Scientist: The target is the single-stranded DNA-binding protein from Stenotrophomonas, possibly just one domain of it: MKIQILSDKVLTKSIPARGERAAMQFNEQVAAILDNDGGFPKPFKISLEAGEHPYRPGMYTFDPASFVTDEYERLKIGRGIKLIAIDEKVPPPVKAS
The binder is an 83-residue minibinder, and the first template is this: GEEEADIEYPVERFLDRYSDNPEVRRLIRRIKRRMRRGVRDVNIFRRARRALQREVRRRGDESQDARNALNAIDFYIDFIANQ

Computed backbone of the complex, before any changes:
């Protein structure tokens, strides 16, 4: 399974400050799962840790550390998705009409 | 204006980051299920908040993840209490 990062743009979402509680922020980055059958890439969001740099544009796969099991032995995402870069040529951008 | 899912999504993200042991994971999963079902009963979430805090204290957990999770629940309680 291949994951593409097209942009290092960071999207920030927050829970506002209230009283003595400080605002809490988390950063997101858009990634896309590439379909082996030639289907349209499927976008999804990655939650970045505080101070974590965004992934550079390029090709990736899921880090297995992204996943944990629950009490029903089902696979789920743990703290967040992590990516490992792979040495593959990034496809040229396709002009959209 | 913000969608109802906007505040739930950040709250869920901070809860997910604090999933270090089976007891915490069970409490967090219960909270998330209630949120997804549209439960707006403040007392249900207050009880859940107290249960999570008790477990945090029992473990002596002073991590930022634990603080963020508790604060996220507190924001959600205030959100549903004020509409």
């Amino acid at each position: 399974m291949k994951i593409q990062i097209l942009s290092d743009k960071v999207l920030t979402k927050s829970i506002p400050a209230r009283g003595e509680r400080a605002a809490m922020q988390f950063n997101e980055q858009v990634a896309a799962i590439l379909d082996n059958d030639g289907g349209f890439p499927k976008p999804f969001k990655i939650s970045l840790e505080a101070g974590e740099h965004p992934y550079r544009p390029g090709m990736y796969t899921f880090d297995p550390a992204s996943f944990v099991t629950d009490e029903y032995e089902r696979l789920k995402i743990g703290r967040g998705i992590k990516l490992i870069a792979i040495d593959e040529k990034v496809p040229p951008p396709v002009k959209a009409s | 204006g913000e969608e109802e899912a906007d505040i739930e999504y950040p709250v869920e993200r901070f809860l997910d980051r604090y999933s270090d042991n089976p007891e915490v994971r069970r409490l967090i999963r219960r909270i998330k299920r209630r949120m997804r079902r549209g439960v707006r009963d403040v007392n249900i979430f207050r009880r859940a908040r107290r249960a999570l805090q008790r477990e945090v204290r029992r473990r002596g957990d002073e991590s930022q993840d634990a603080r963020n999770a508790l604060n996220a629940i507190d924001f959600y309680i205030d959100f549903i209490a004020n509409q």
What does the site on the target look like?

Colleague: It is a greasy patch ringed by charge. Target Ile15, Met24 and Phe26 lie on strands, with Lys13, Ser14, Gln25, Glu28, Lys45, Ser47 and Lys76 also on strands. Loops add Arg18, Arg21, Leu48, Glu49, Glu71 and Arg79. Nothing here is measured in a lab: the structures, and every call of better or worse, are computed.

Scientist: True or false: N68V, on the binder's helix 4, would boost its affinity for the target.

Colleague: False; predicted affinity goes down. The substitution trades a polar side chain for a greasy one, but neither the template nor the mutant is placed reliably on the target, so no contacts can explain the drop. The template stays as it is.

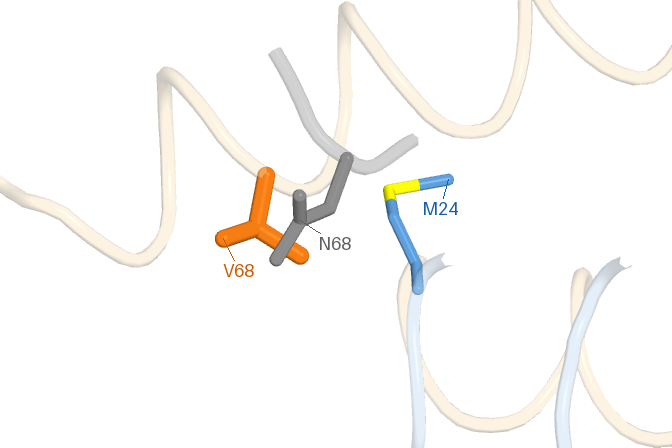
N68V on the binder, with the old side chain in gray, the new one in orange and target Met24 in blue. Dashes in these pictures mark polar contacts in a single prediction; some don't hold up in repeat predictions, and the text doesn't count them.

Scientist: I'm deciding whether to order the D74Q variant, also on helix 4. Does it bind better or worse than the template?

Colleague: Worse; binding is predicted to drop. Glutamine removes the negative charge of binder Asp74. With both poses still uncertain, I can't tie that loss to any target residue. The starting design remains the template.

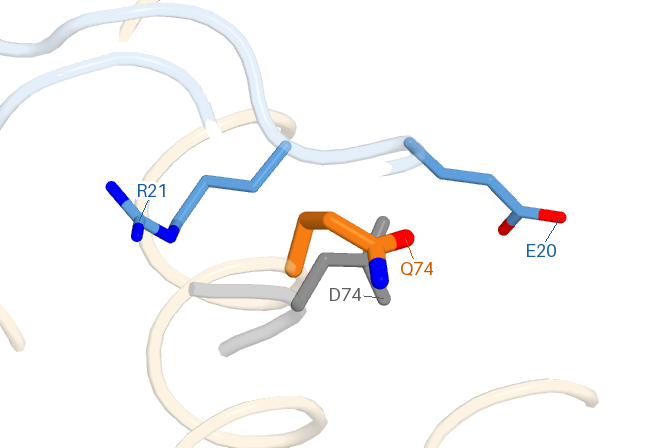
D74Q on the binder, drawn with target Glu20 and Arg21.

Scientist: Suppose N71F were present on helix 4. Would this become a poorer binder of the target?

Colleague: Yes, a poorer one, by prediction. A large aromatic ring replaces a small polar side chain, yet the model doesn't settle on a trustworthy pose before or after. The reason stays open, and the template is unchanged.

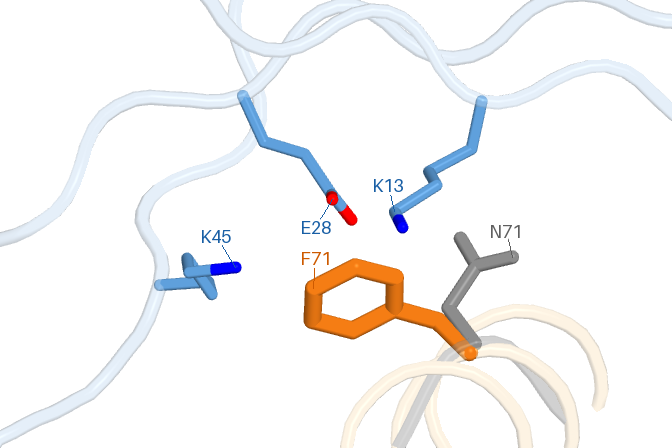
N71F, with the old binder laid onto the new pose, beside target Lys13, Glu28 and Lys45.

Scientist: Would D6Y, on helix 1, be considered an affinity-maturing change?

Colleague: No, it is predicted to erode affinity. Tyrosine takes away an acid and adds an aromatic ring. The placement is again too uncertain to say what Asp6 was doing, so the mutant is dropped without a contact-based explanation.

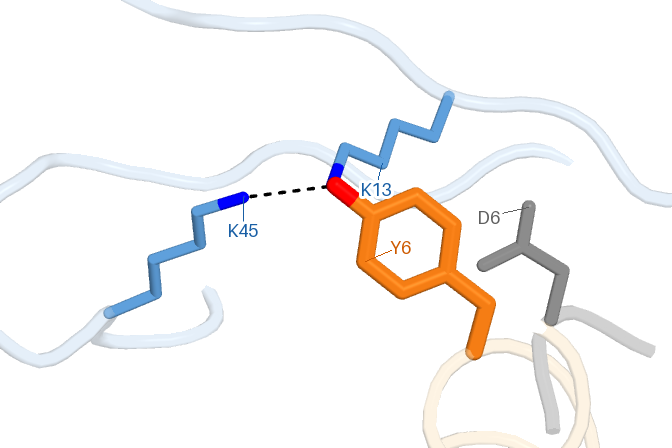
D6Y on the binder, drawn with target Lys13 and Lys45.

Scientist: Consider F75A, on helix 4. Does it raise, lower or preserve binding to the target?

Colleague: Raises it, and by a large margin in the predictions. Phe75 had no reliable placement; Ala75 comes with a usable pose, in which it only just reaches target Ile15 and Arg21. Its own contacts are too slight to account for the gain. Perhaps the smaller side chain lets the helix sit closer. F75A becomes the template.

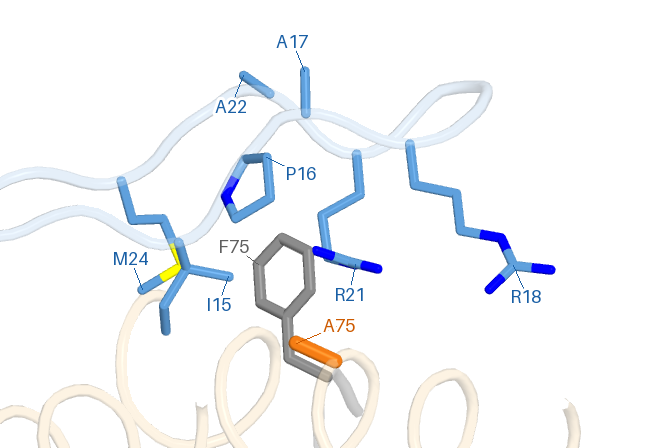
F75A on the binder, with target Ile15, Pro16, Ala17, Arg18, Arg21, Ala22 and Met24.

Scientist: True or false: P10Y/R25I, on helices 1 and 2, would boost the binder's affinity for the target.

Colleague: False; predicted affinity falls sharply. In the template, binder Pro10 rests against target Ile15 and Phe26. Tyr10 keeps Phe26 but swaps Ile15 for Lys13. Arg25 has only faint contacts, near target Lys76 among others, and Ile25 has no steady ones. Binder Tyr9 also loses target Glu28, and Asn68 loses Met24. Losing greasy contact with Ile15 may contribute, but the two substitutions can't be separated. The F75A template stays.

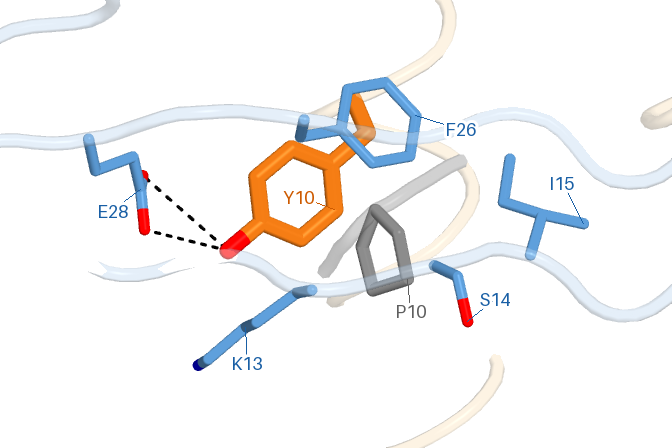
P10Y on the binder, with target Lys13, Ser14, Ile15, Phe26 and Glu28.

Scientist: I'm deciding whether to order the A72L variant, on helix 4. Does it bind better or worse than the template?

Colleague: Much worse, according to the model. Ala72 lightly touches target Ile15 and Met24, and with Leu72 the confident pose disappears. Leucine is greasy too, so size is the likelier problem: the bulkier side chain may not fit here. The template holds.

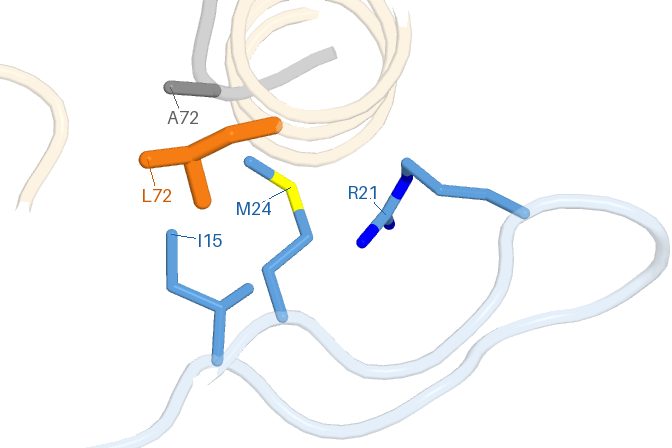
A72L, with the variant laid onto the earlier design's pose, beside target Ile15, Arg21 and Met24.

Scientist: Suppose D65L were present on helix 4. Would this become a poorer binder of the target?

Colleague: Yes, a poorer one, as predicted. Asp65 forms a salt bridge with target Arg79; Leu65 still lies against that arginine but can't pair with its charge. Binder Arg17 also loses its hydrogen bond to target Ser47. The lost charge pairing is a plausible cause. The template is kept.

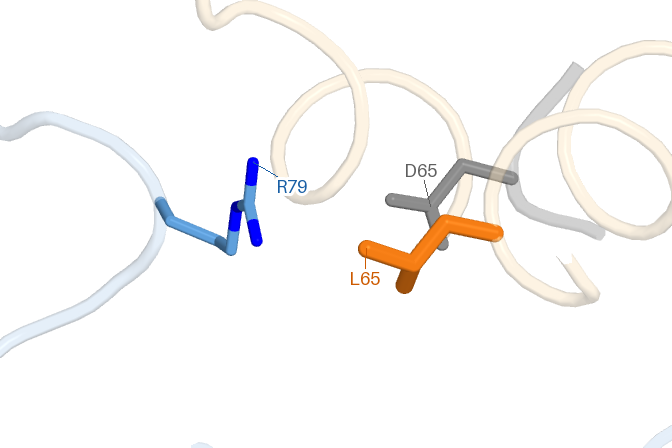
D65L on the binder, drawn with target Arg79.

Scientist: Would F14M, on helix 1, be considered an affinity-maturing change?

Colleague: No, it is predicted to erode affinity heavily. Phe14 covers target Ile15, Met24, Gln25 and Phe26, while Met14 keeps only Met24. Elsewhere binder Arg17 loses its salt bridge with target Glu49, and new packing by Ala72, Asp74 and Ala75 doesn't make up for it. The flexible methionine probably can't replace the broad aromatic ring. The template stands.

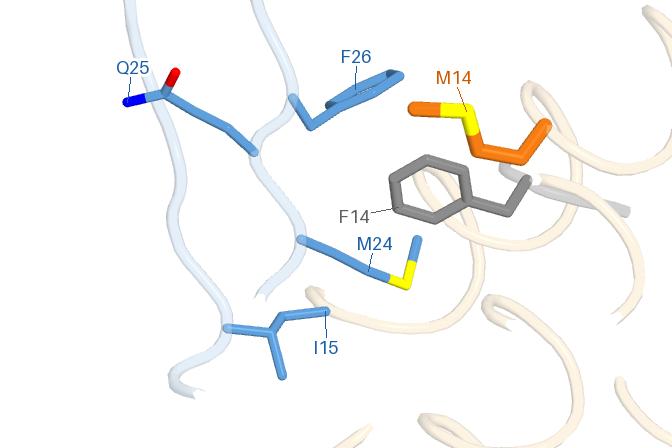
F14M on the binder, with target Ile15, Met24, Gln25 and Phe26.

Scientist: Consider R17Q/D78W, on helices 1 and 4. Does it raise, lower or preserve binding to the target?

Colleague: Lowers it, by a wide margin in the predictions. Arg17 pairs with target Glu49 and hydrogen-bonds to Ser47 and the backbone of Leu48, though it also sits near the like charge of Arg79. Gln17 just grazes Arg79. Trp78 still packs on target Arg18, but Asp78's salt bridge with Arg21 is gone. Two charge pairs vanish together, which may explain the drop without showing which matters more. The template is unchanged.

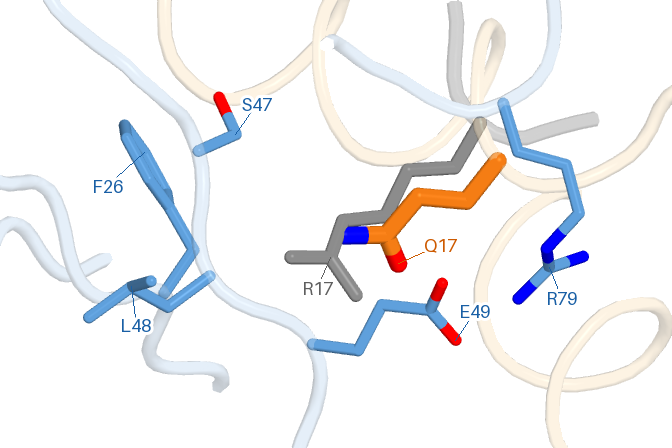
R17Q on the binder, with target Phe26, Ser47, Leu48, Glu49 and Arg79.

Scientist: True or false: P10I/R13Y, both on helix 1, would boost the binder's affinity for the target.

Colleague: True; predicted affinity goes up. Ile10 keeps Pro10's contacts with target Ile15 and Phe26 and adds Lys13 and Ser14. Tyr13 keeps Arg13's packing on Phe26 and adds Ser47. Binder Asp74 also gains a salt bridge with target Arg21, while Phe14 loses Ile15 and Arg17 changes partners. Wider contact from both new side chains may help, but this mutant doesn't divide the credit. It becomes the template, on top of F75A.

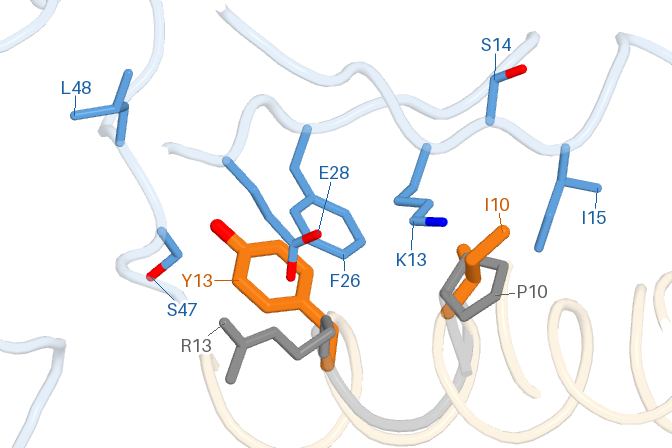
P10I/R13Y on the binder, with target Lys13, Ser14, Ile15, Phe26, Glu28, Ser47 and Leu48.

Scientist: I'm deciding whether to order the Y13Q variant, on helix 1. Does it bind better or worse than the new template?

Colleague: Worse; binding is predicted to drop. Gln13 still packs on target Phe26 but loses Ser47. Binder Tyr9 leaves target Lys13 and Asn71 leaves Arg21, while Arg17 and Asn82 pick up hydrogen bonds. The likely reason is that glutamine offers no aromatic surface. Tyr13 therefore stays in the template.

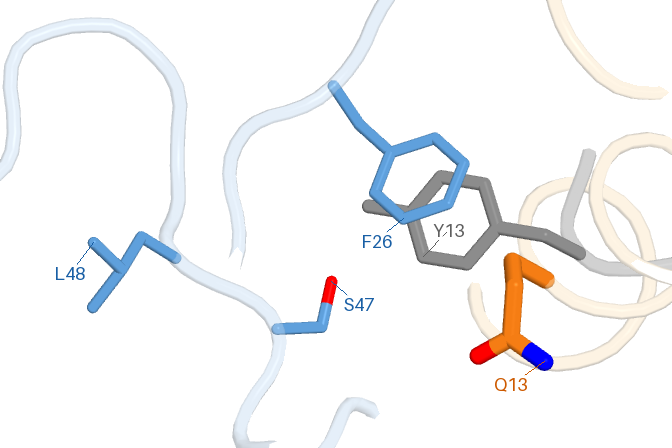
Y13Q on the binder, with target Phe26, Ser47 and Leu48.

Scientist: Suppose F14Y were present on helix 1. Would this become a poorer binder of the target?

Colleague: Yes, a far poorer one in the model. Phe14 packs on target Met24, Gln25 and Phe26. Tyr14 keeps Met24 and gains a hydrogen bond to the backbone of Gln25, but its packing on Phe26 goes. Binder Tyr9 also loses Lys13 and Glu28. An added polar hydroxyl may suit this greasy spot poorly. The template keeps Phe14.

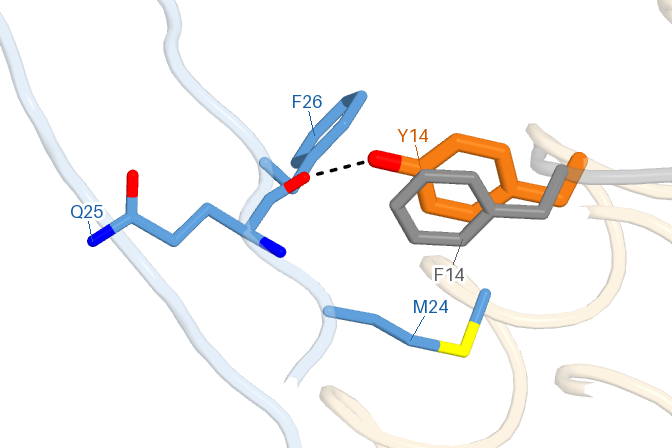
F14Y on the binder, with target Met24, Gln25 and Phe26.

Scientist: Would D6E, on helix 1, be considered an affinity-maturing change?

Colleague: Yes, it is predicted to mature affinity. Asp6 hardly reaches target Lys13, whereas Glu6 forms a salt bridge with it. The charge is the same and the side chain longer, so reach is the probable reason. Binder Asp78 loses a salt bridge with target Arg18 in exchange. D6E joins the template.

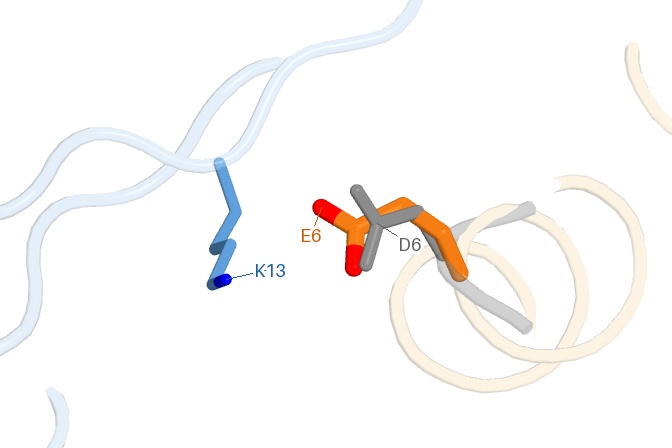
D6E on the binder, drawn with target Lys13.

Scientist: Consider F14Y/A72S, on helices 1 and 4. Does it raise, lower or preserve binding to the target?

Colleague: Lowers it, again by a lot in the predictions. The whole pose shifts. Tyr14 moves from target Met24 and Gln25 to Lys13, Phe26 and Glu28, with a hydrogen bond to Glu28. Ser72 swaps Ala72's contact with Met24 for Phe26. Binder Glu6 loses its salt bridge with Lys13. F14Y was also harmful alone, in the previous template, so it may drive much of this; the effect of A72S remains unknown. The template is unchanged.

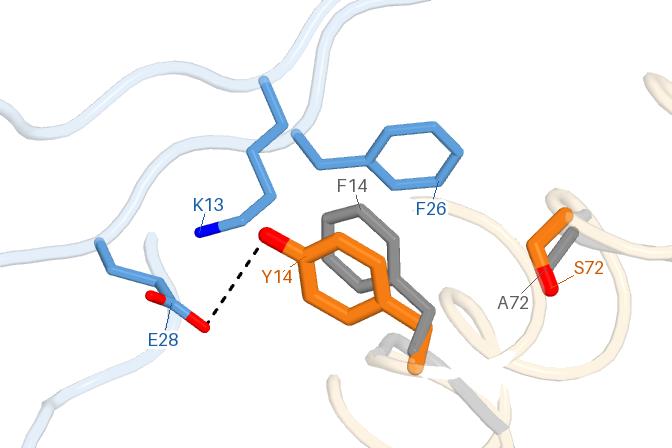
F14Y/A72S, with the old binder laid onto the new pose, beside target Lys13, Phe26 and Glu28.

Scientist: True or false: I10S, on helix 1, would boost the binder's affinity for the target.

Colleague: False; predicted affinity goes down. Ser10 still touches target Ile15 and Phe26, but Lys13 and Ser14 are lost. Binder Ala75 also lets go of Ile15 and Arg21, despite new packing by Phe14, Arg17 and Asn68. Serine is smaller and more polar than isoleucine, so it probably covers this patch less well. Ile10 stays.

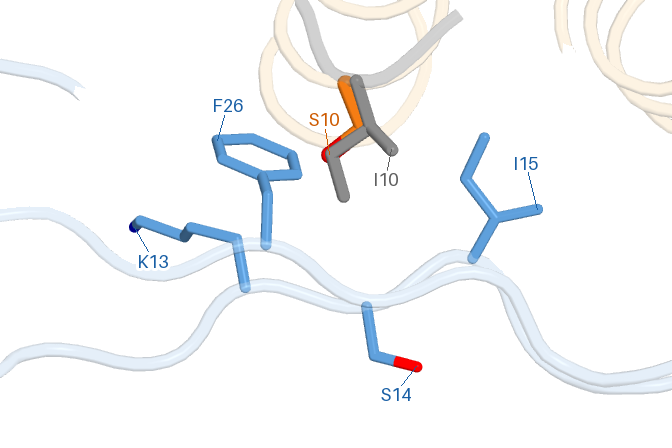
I10S on the binder, with target Lys13, Ser14, Ile15 and Phe26.

Scientist: I'm deciding whether to order the R29Y variant, on helix 2. Does it bind better or worse than the template?

Colleague: Neither; predicted binding is about the same. Arg29 makes only fleeting contact with target Glu71, and Tyr29 makes no steady contact at all. With so little there to lose, a flat result is reasonable. The template keeps Arg29.

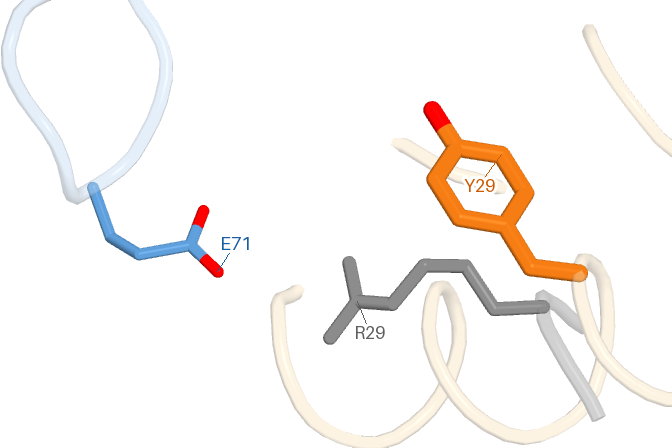
R29Y on the binder, drawn with target Glu71.

Scientist: Suppose I10F/F14M were present, both on helix 1. Would this become a poorer binder of the target?

Colleague: Yes, a much poorer one, by prediction. Ile10 spans target Lys13, Ser14, Ile15 and Phe26, and Phe14 covers Met24, Gln25 and Phe26. With both replaced, no reliable pose remains. F14M was also costly alone, in an earlier template, so it may account for much of the loss; I10F can't be judged separately. The template doesn't change.

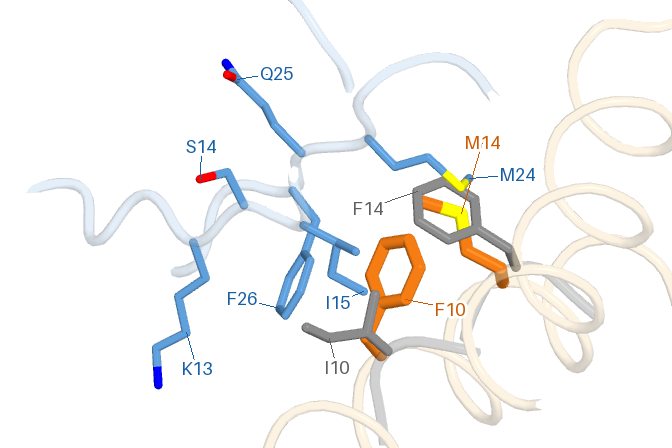
I10F/F14M on the binder, with target Lys13, Ser14, Ile15, Met24, Gln25 and Phe26.

Scientist: So which design comes out on top?

Colleague: The template carrying D6E, P10I, R13Y and F75A. It is predicted to bind far better than the starting design, and its modelled interface is now confident. Its sequence is: GEEEAEIEYIVEYFLDRYSDNPEVRRLIRRIKRRMRRGVRDVNIFRRARRALQREVRRRGDESQDARNALNAIDAYIDFIANQ

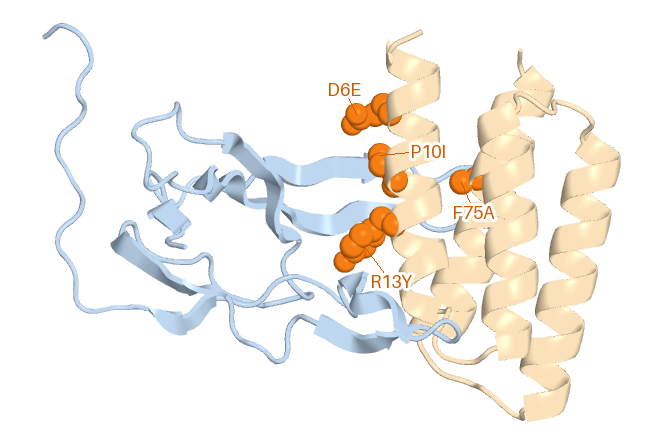
The whole complex, with the target in pale blue, the binder in pale orange and the side chains that differ from the start as orange spheres.

Scientist: What does this target want from a binder?

Colleague: The predictions favor a helix 1 that covers the greasy patch. Position 14 wants phenylalanine over target Met24, Gln25 and Phe26: methionine and tyrosine each cost a lot on their own. Position 10 favors isoleucine over serine; tyrosine and phenylalanine appeared only in poor double mutants. Position 13 favors tyrosine over glutamine, against Phe26 and Ser47.

Scientist: And the charged rim?

Colleague: It calls for opposite charges with the right reach. Glutamate at position 6 pairs with target Lys13 and is favored over aspartate. Aspartate at 65 pairs with Arg79, and leucine there is worse. Arg17 with target Glu49 and Asp78 with Arg21 look useful, but they were only replaced together. Arg25 pairs with Glu71 in the best design, though its own value is likewise unisolated. Arg29 seems free to change.

Scientist: What should be avoided?

Colleague: Bulk on helix 4 where it meets the target. Alanine at 75 is strongly favored over phenylalanine, and alanine at 72 over leucine. Also avoid polar groups in the greasy centre and the loss of paired charges at the rim. The early results at positions 68, 71 and 74 advise against those particular substitutions, but without a reliable pose they don't show why.